# Minibinder design review: bifunctional adenosylcobalamin biosynthesis protein

The target is the bifunctional adenosylcobalamin biosynthesis protein from Acetobacteraceae.

Target sequence: MIHFILGGAKSGKSHYAETQLIPYPQPWIYLATGRAWDDEMKKKIKDHQCRRGKGWVTIEEPIEMANYLSKTTETPILIDCLTLWLTNLMMDNRNIQDEIQKLVACLQSYQGDVFIVSNEVGQGIVPADFMARKFRNHAGNLHQEIAKIADKFTFIIAGYPVQLKG

Starting binder: MSLEQKQERAIMALLNLKLQVEEYMEDEPDEVLESYVAQLEEVMAGFDGDVEKTEAERESLFDRIIEIIEKLEAAQ

In silico complex, binder last:
Amino acid sequence: MIHFILGGAKSGKSHYAETQLIPYPQPWIYLATGRAWDDEMKKKIKDHQCRRGKGWVTIEEPIEMANYLSKTTETPILIDCLTLWLTNLMMDNRNIQDEIQKLVACLQSYQGDVFIVSNEVGQGIVPADFMARKFRNHAGNLHQEIAKIADKFTFIIAGYPVQLKG
Amino acid sequence: MSLEQKQERAIMALLNLKLQVEEYMEDEPDEVLESYVAQLEEVMAGFDGDVEKTEAERESLFDRIIEIIEKLEAAQ
Repeated sequence: MIHFILGGAKSGKSHYAETQLIPYPQPWIYLATGRAWDDEMKKKIKDHQCRRGKGWVTIEEPIEMANYLSKTTETPILIDCLTLWLTNLMMDNRNIQDEIQKLVACLQSYQGDVFIVSNEVGQGIVPADFMARKFRNHAGNLHQEIAKIADKFTFIIAGYPVQLKG
Repeated sequence: MSLEQKQERAIMALLNLKLQVEEYMEDEPDEVLESYVAQLEEVMAGFDGDVEKTEAERESLFDRIIEIIEKLEAAQ
């Protein structure tokens, strides 16, 4: 089962996603795509992991999520988040479409339950910078591909879930 | 590495850093990190297309981005 959870900044999307795994038997995998830039960020990330509490196993995989999924078969996984994953891919000059298709294939083959968090990047004014627009186009394509394969799709508005699919 | 490639990486690094800081601050507001986010947003606004920029002006703006990133990396 795949549950896609989308929300804006400060929407409570990560908290909502975490609560969805609580009914499952422990352990729960938190698949983190964020990368630490310095020692202060490493400390803050570690403190955040500690607050997540018992039963969570944190795996840091900024880029190779599909490889991790292919080696794990039944444990409930929370992926947090696709937006950071996409920036990591673009910084490393990866083929974005190939990476999206690889992730989609791995998600469809994964036998456990997966909860996927991403940021709504909005459809505001076309940005002046080509790279910012390129990012938004890739994010839109990624979110559409994930929503297509998801069994459940939830949008979080100010802490309130809106079920869009499933 | 070309100037365009440097620019792409710098913008993505800024966006990546901004997104991570905003997510972290969702749980624990931090005035120092808020100041860095404001600086990152100001630099990103400089890439707005409402003013044509020369290649030298764009390179100077990206050098400022790299400087901000290195400054954040040095802070512990």

All structures and outcomes here are computed predictions rather than measurements, and real binding may differ.

## Round 1: p.Leu19Arg, p.Glu73Asp

Together, p.Leu19Arg and p.Glu73Asp are predicted to impair binding, so the starting design remains the baseline. Binder Leu19, on helix 1, rests against target Thr83 and Leu84, while binder Glu73, on helix 3, only grazes the surface. The variant cannot be placed reliably. A charge in a nonpolar contact is the likelier cause, though neither edit is tested alone.

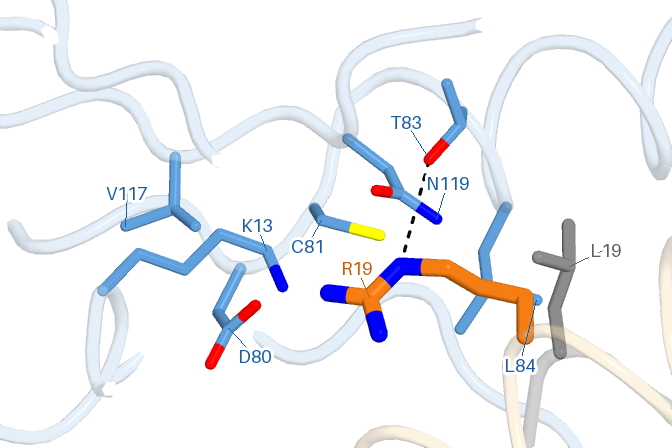
p.Leu19Arg near target Asp80, Thr83 and Leu84, with the old side chain gray, the new one orange and target residues blue. Only one of the repeated predictions is pictured each time, with dashes for its possible hydrogen bonds; the text counts only contacts that most of the models share.

## Round 2: p.Ile11Phe, p.Met12Ile, p.Tyr36Phe, p.Phe62Tyr

These four edits bring a predicted gain and all enter the baseline. On helix 1, Ile11 meets only target Met131, whereas the larger Phe11 also reaches Val126 and Ala132. Binder Ile12 keeps methionine's partners, target Met90, Met91 and Phe135. Binder positions 36 and 62 make no lasting contact, so broader hydrophobic coverage at 11 is a plausible but unproven explanation.

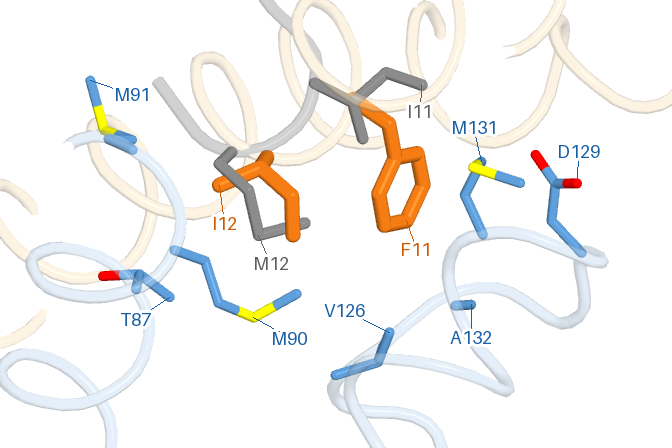
p.Met12Ile and p.Ile11Phe beside target Met90, Met91, Val126, Met131 and Ala132.

## Round 3: p.Glu8Trp, p.Ala13Val, p.Leu19Glu

Predicted affinity is far lower with these helix 1 edits, and they are dropped. No dependable binding arrangement emerges. Tryptophan cannot reproduce the salt bridge from binder Glu8 to target Lys134, and glutamate brings charge to the nonpolar contact at 19. Binder Ala13 only brushes target Met91, leaving valine's effect unclear.

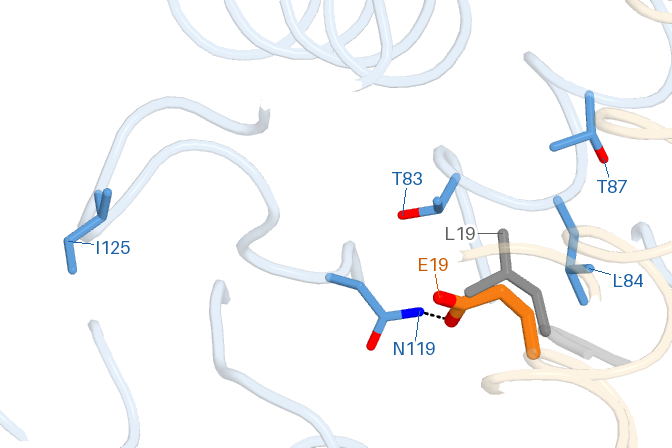
p.Leu19Glu among target Thr83, Leu84, Thr87 and Ile125.

## Round 4: p.Glu8Asp, p.Leu15Ile

With p.Glu8Asp and p.Leu15Ile, the design is expected to be a weaker binder, and the baseline stands. The variant's placement is uncertain. Aspartate may be too short to reach target Lys134, while isoleucine, branched near the backbone, may fit poorly where binder Leu15 meets target Thr87, Val126 and Phe135.

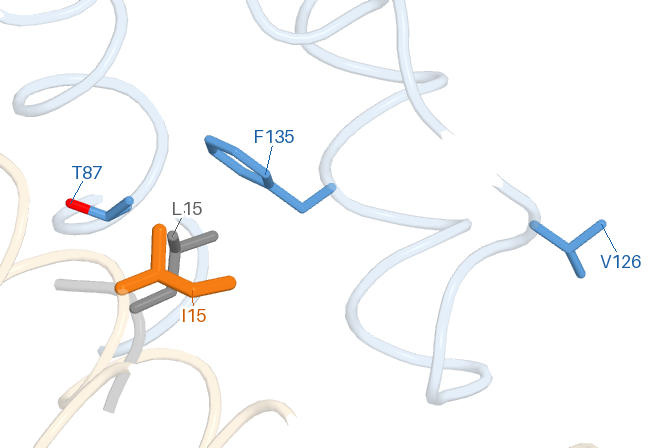
p.Leu15Ile with target Thr87, Val126 and Phe135.

## Round 5: p.Gln7Lys, p.Ile12Tyr, p.Glu28Ser, p.Ile69Ala

This set gives a predicted loss and is not kept. Binder Tyr12 gains a hydrogen bond to the backbone of target Met131 but loses isoleucine's contact with target Phe135. In the binder's loop, Ser28 gives up a salt bridge to target Arg51. Either loss could matter. Binder Lys7 still touches target Met131, and binder Ala69 now meets target Trp37.

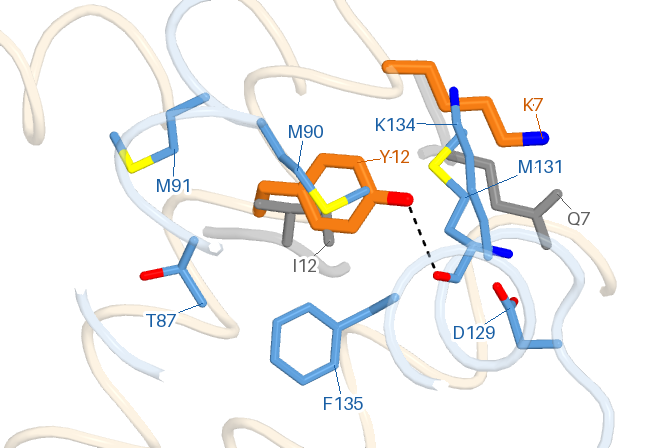
p.Ile12Tyr and p.Gln7Lys near target Met90, Met91, Met131 and Phe135.

## Round 6: p.Gln7Lys, p.Val21Ile, p.Glu34Ser, p.Val43Ala

Predicted affinity is essentially unchanged by these edits, and none is adopted. Binder Lys7 leaves target Met131, and Ser34 on helix 2 loses the salt bridge to target Lys10, suggesting that both contacts are dispensable here. Binder position 21 still leans on target Trp37, and binder position 43 remains outside the interface.

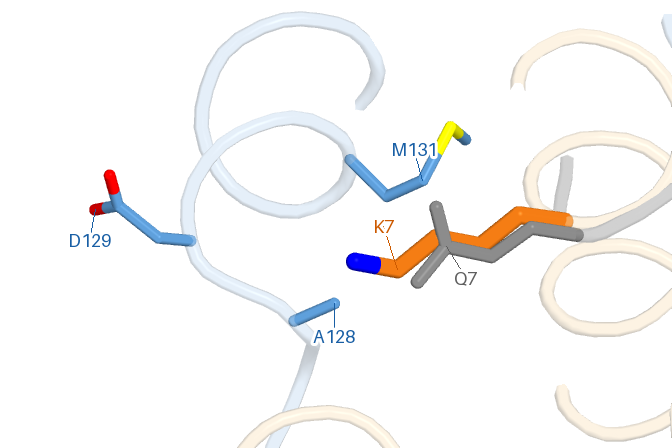
p.Gln7Lys beside target Ala128, Asp129 and Met131.

## Round 7: p.Leu19Lys, p.Ala75Glu, p.Gln76Lys

The three edits are predicted to impair binding and are discarded. The complex is too uncertain to reveal new contacts. In the baseline, the binder's terminal Ala75 and Gln76 merely skim target Lys42 and Asp39, so suspicion falls again on a charge replacing binder Leu19.

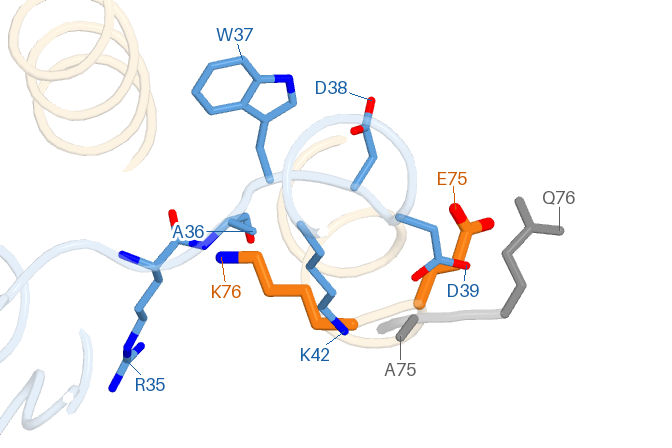
p.Gln76Lys and p.Ala75Glu, overlaid on the baseline's pose, near target Trp37, Asp39 and Lys42.

## Round 8: p.Glu4Trp, p.Phe11Met, p.Ile12Met

A predicted loss follows these helix 1 edits, leaving the baseline in place. Binder Met11 keeps target Met131 but loses Val126 and Ala132. Binder Trp4 settles against target Met131, which glutamate only grazed, and binder Met12 retains isoleucine's partners. The contacts do not single out a cause.

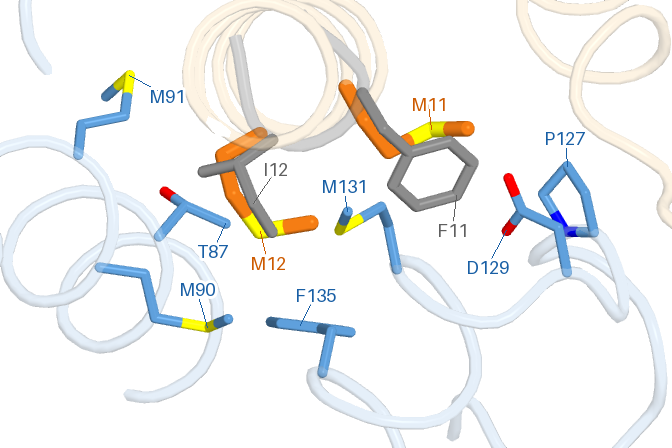
p.Ile12Met and p.Phe11Met among target Met90, Met91, Met131 and Phe135.

## Round 9: p.Gln20Arg, p.Pro29Asp

The pair p.Gln20Arg and p.Pro29Asp leaves predicted binding about the same and is not carried forward. Like glutamine, binder Arg20 lies against target Trp37 and Leu84 and hydrogen-bonds to the Arg35 backbone, adding a bond to that of Ala36. Its long stem and polar tip apparently do a similar job. Target Lys10 trades its salt bridge with binder Glu34 for one with the previously unengaged loop position, now Asp29.

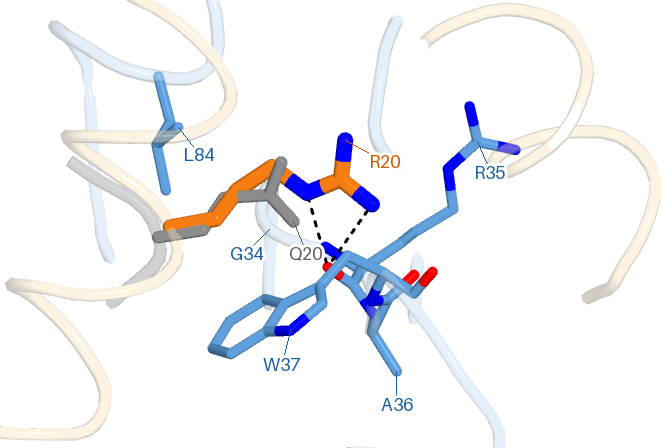
p.Gln20Arg with target Arg35, Ala36, Trp37 and Leu84.

## Round 10: p.Leu19Thr, p.Gln20Glu, p.Asp27Val

This variant is expected to be a weaker binder, so the baseline holds. Its position on the target is unresolved. Threonine offers less nonpolar surface than binder Leu19, and charged glutamate cannot donate glutamine's hydrogen bond to the target Arg35 backbone. Valine likewise cannot make the bond from binder Asp27 to target His48. Any of these could contribute.

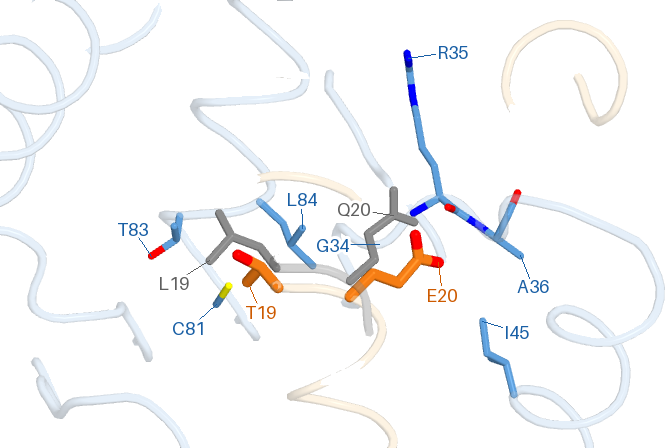
p.Gln20Glu and p.Leu19Thr near target Arg35, Thr83 and Leu84.

## Round 11: p.Phe11Leu, p.Leu72Asn

Combining p.Phe11Leu and p.Leu72Asn yields a large predicted gain and a new baseline. Binder Leu11 retains only target Met131, and Asn72 on helix 3 loses a faint contact with target Trp37, so local contacts do not explain the result.

The binder shifts, however, bringing its Ile12, Ala13 and Gln20 against target Met131, Met91 and Gly34, respectively. Binder Gln20 also loses its bond to the target backbone. The new seating may underlie the gain, but neither edit can be credited alone.

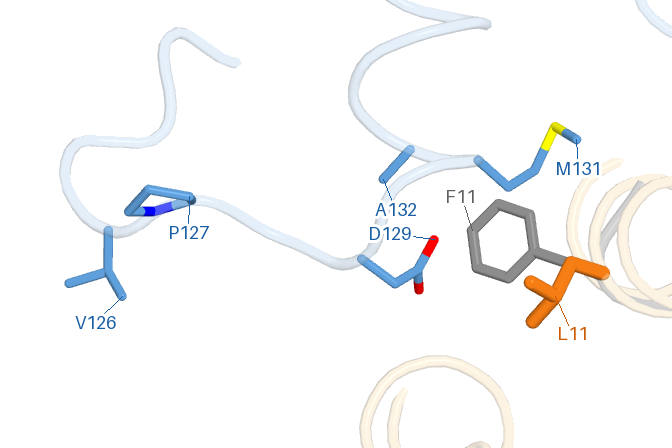
p.Phe11Leu beside target Val126, Met131 and Ala132.

## Round 12: p.Arg9Lys, p.Gln20Leu, p.Ile66Val

Predicted affinity is lower with these edits, which are set aside. Binder Lys9 touches target Met91 without arginine's hydrogen bond to its backbone, and the smaller Val66 on helix 3 keeps target Met41 but loses Trp37. Binder Leu20 preserves most of glutamine's packing, apart from target Ala36. Several small losses may add up.

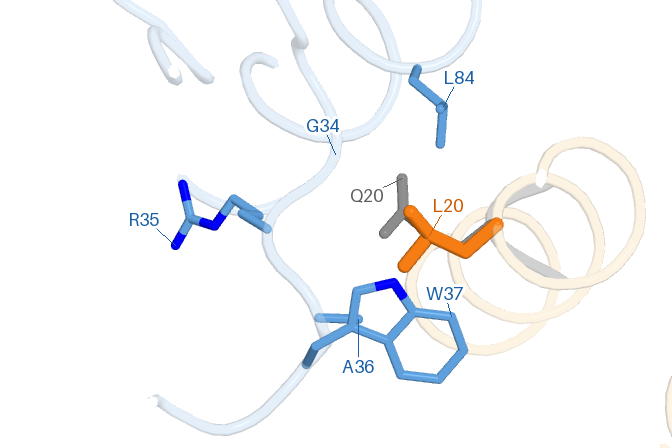
p.Gln20Leu among target Gly34, Ala36, Trp37 and Leu84.

## Round 13: p.Leu14Phe, p.Gln20Ile, p.Glu28Asp, p.Glu34Ser

These edits are predicted to impair binding severely, and none is retained. Binder Ile20 abandons target Gly34, Ala36 and Trp37, touching Ile45 and Leu84; a branched hydrocarbon may suit that loop's polar backbone poorly. Binder Asp28 loses the hydrogen bond to target His48, and binder Ser34 the salt bridge to target Lys10. Binder position 14 stays out of contact.

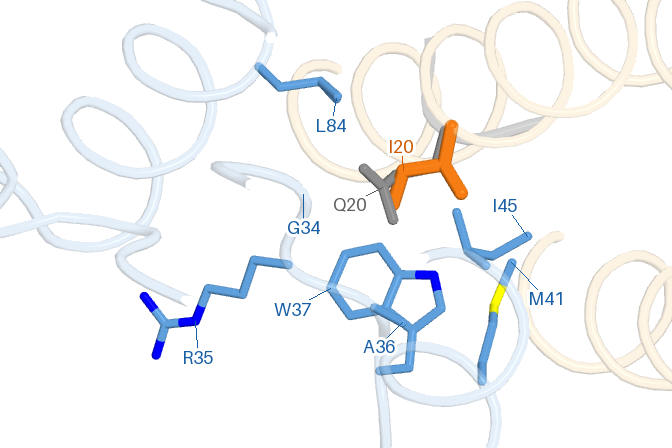
p.Gln20Ile with target Gly34, Trp37, Ile45 and Leu84.

## Round 14: p.Asn16His, p.Gln20Phe, p.Glu22His, p.Glu23Phe

Four new rings on helix 1 produce a large predicted loss, and the baseline is kept. Binder His16 preserves asparagine's hydrogen bonds to target Thr87 and Asn88, while binder Phe20 exchanges target Ala36 and Trp37 for Met41 and Ile45. Binder His22 and Phe23 both reach target Ala9 and Ile125.

Yet the binder moves, separating its Ile12 from target Phe135 and its Leu19 from target Leu84. The added bulk probably creates contacts at the expense of the existing fit.

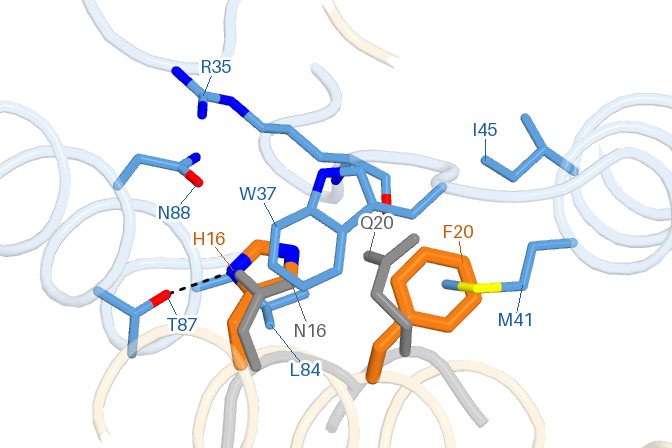
p.Asn16His and p.Gln20Phe near target Trp37, Met41, Leu84, Thr87 and Asn88.

## Round 15: p.Leu11Phe, p.Val43Ala, p.Ile69Met

This combination is predicted to improve binding and becomes the baseline. On helix 3, the longer, flexible Met69 keeps target Trp37 and Met41 and adds Ile45. Binder Phe11 extends beyond target Met131 to Ala128 and Ala132, while binder Ala43 makes no regular contact. Binder Gln20 also gains hydrogen bonds to the backbone of target Arg35 and Ala36. Better packing at both edited sites may contribute.

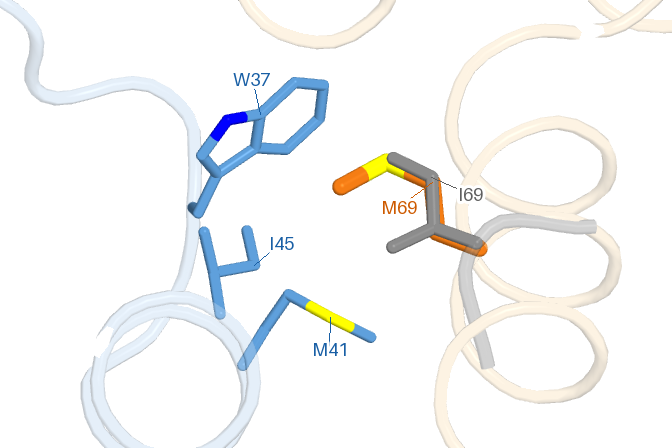
p.Ile69Met beside target Trp37, Met41 and Ile45.

## The final design and what the target wants

The round 15 design is the best overall, with far higher predicted affinity than the start. It carries p.Ile11Phe, p.Met12Ile, p.Tyr36Phe, p.Val43Ala, p.Phe62Tyr, p.Ile69Met and p.Leu72Asn.

Final binder: MSLEQKQERAFIALLNLKLQVEEYMEDEPDEVLESFVAQLEEAMAGFDGDVEKTEAERESLYDRIIEIMEKNEAAQ

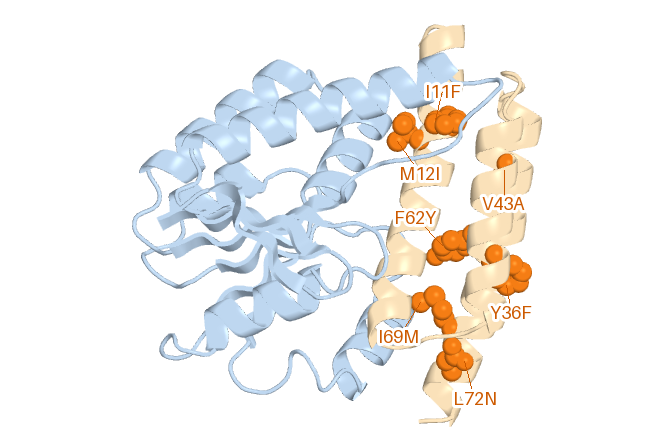
The final complex, with the target pale blue, the binder pale orange and side chains that differ from the start as orange spheres.

The predictions favor a hydrophobic stripe along binder helix 1: phenylalanine or leucine at 11 against target Met131, isoleucine at 12 and leucine at 15 against target Phe135, and leucine at 19 against target Thr83 and Leu84. On helix 3, Tyr62, Ile65, Ile66 and Met69 together cover the patch formed by target Trp37, Met41 and Ile45.

Polar partners complete the modelled fit: binder Glu8 pairs with target Lys134, and binder Asn16 with target Thr87 and Asn88. Binder position 20 appears to prefer a long hydrogen-bond donor, either glutamine or arginine.

Because every round combines edits, these preferences are inferences. The predictions argue most consistently against charged or polar residues at binder position 19 and hydrophobic or acidic ones at 20. They also discourage crowding the middle of the interface with rings, even when that adds contacts.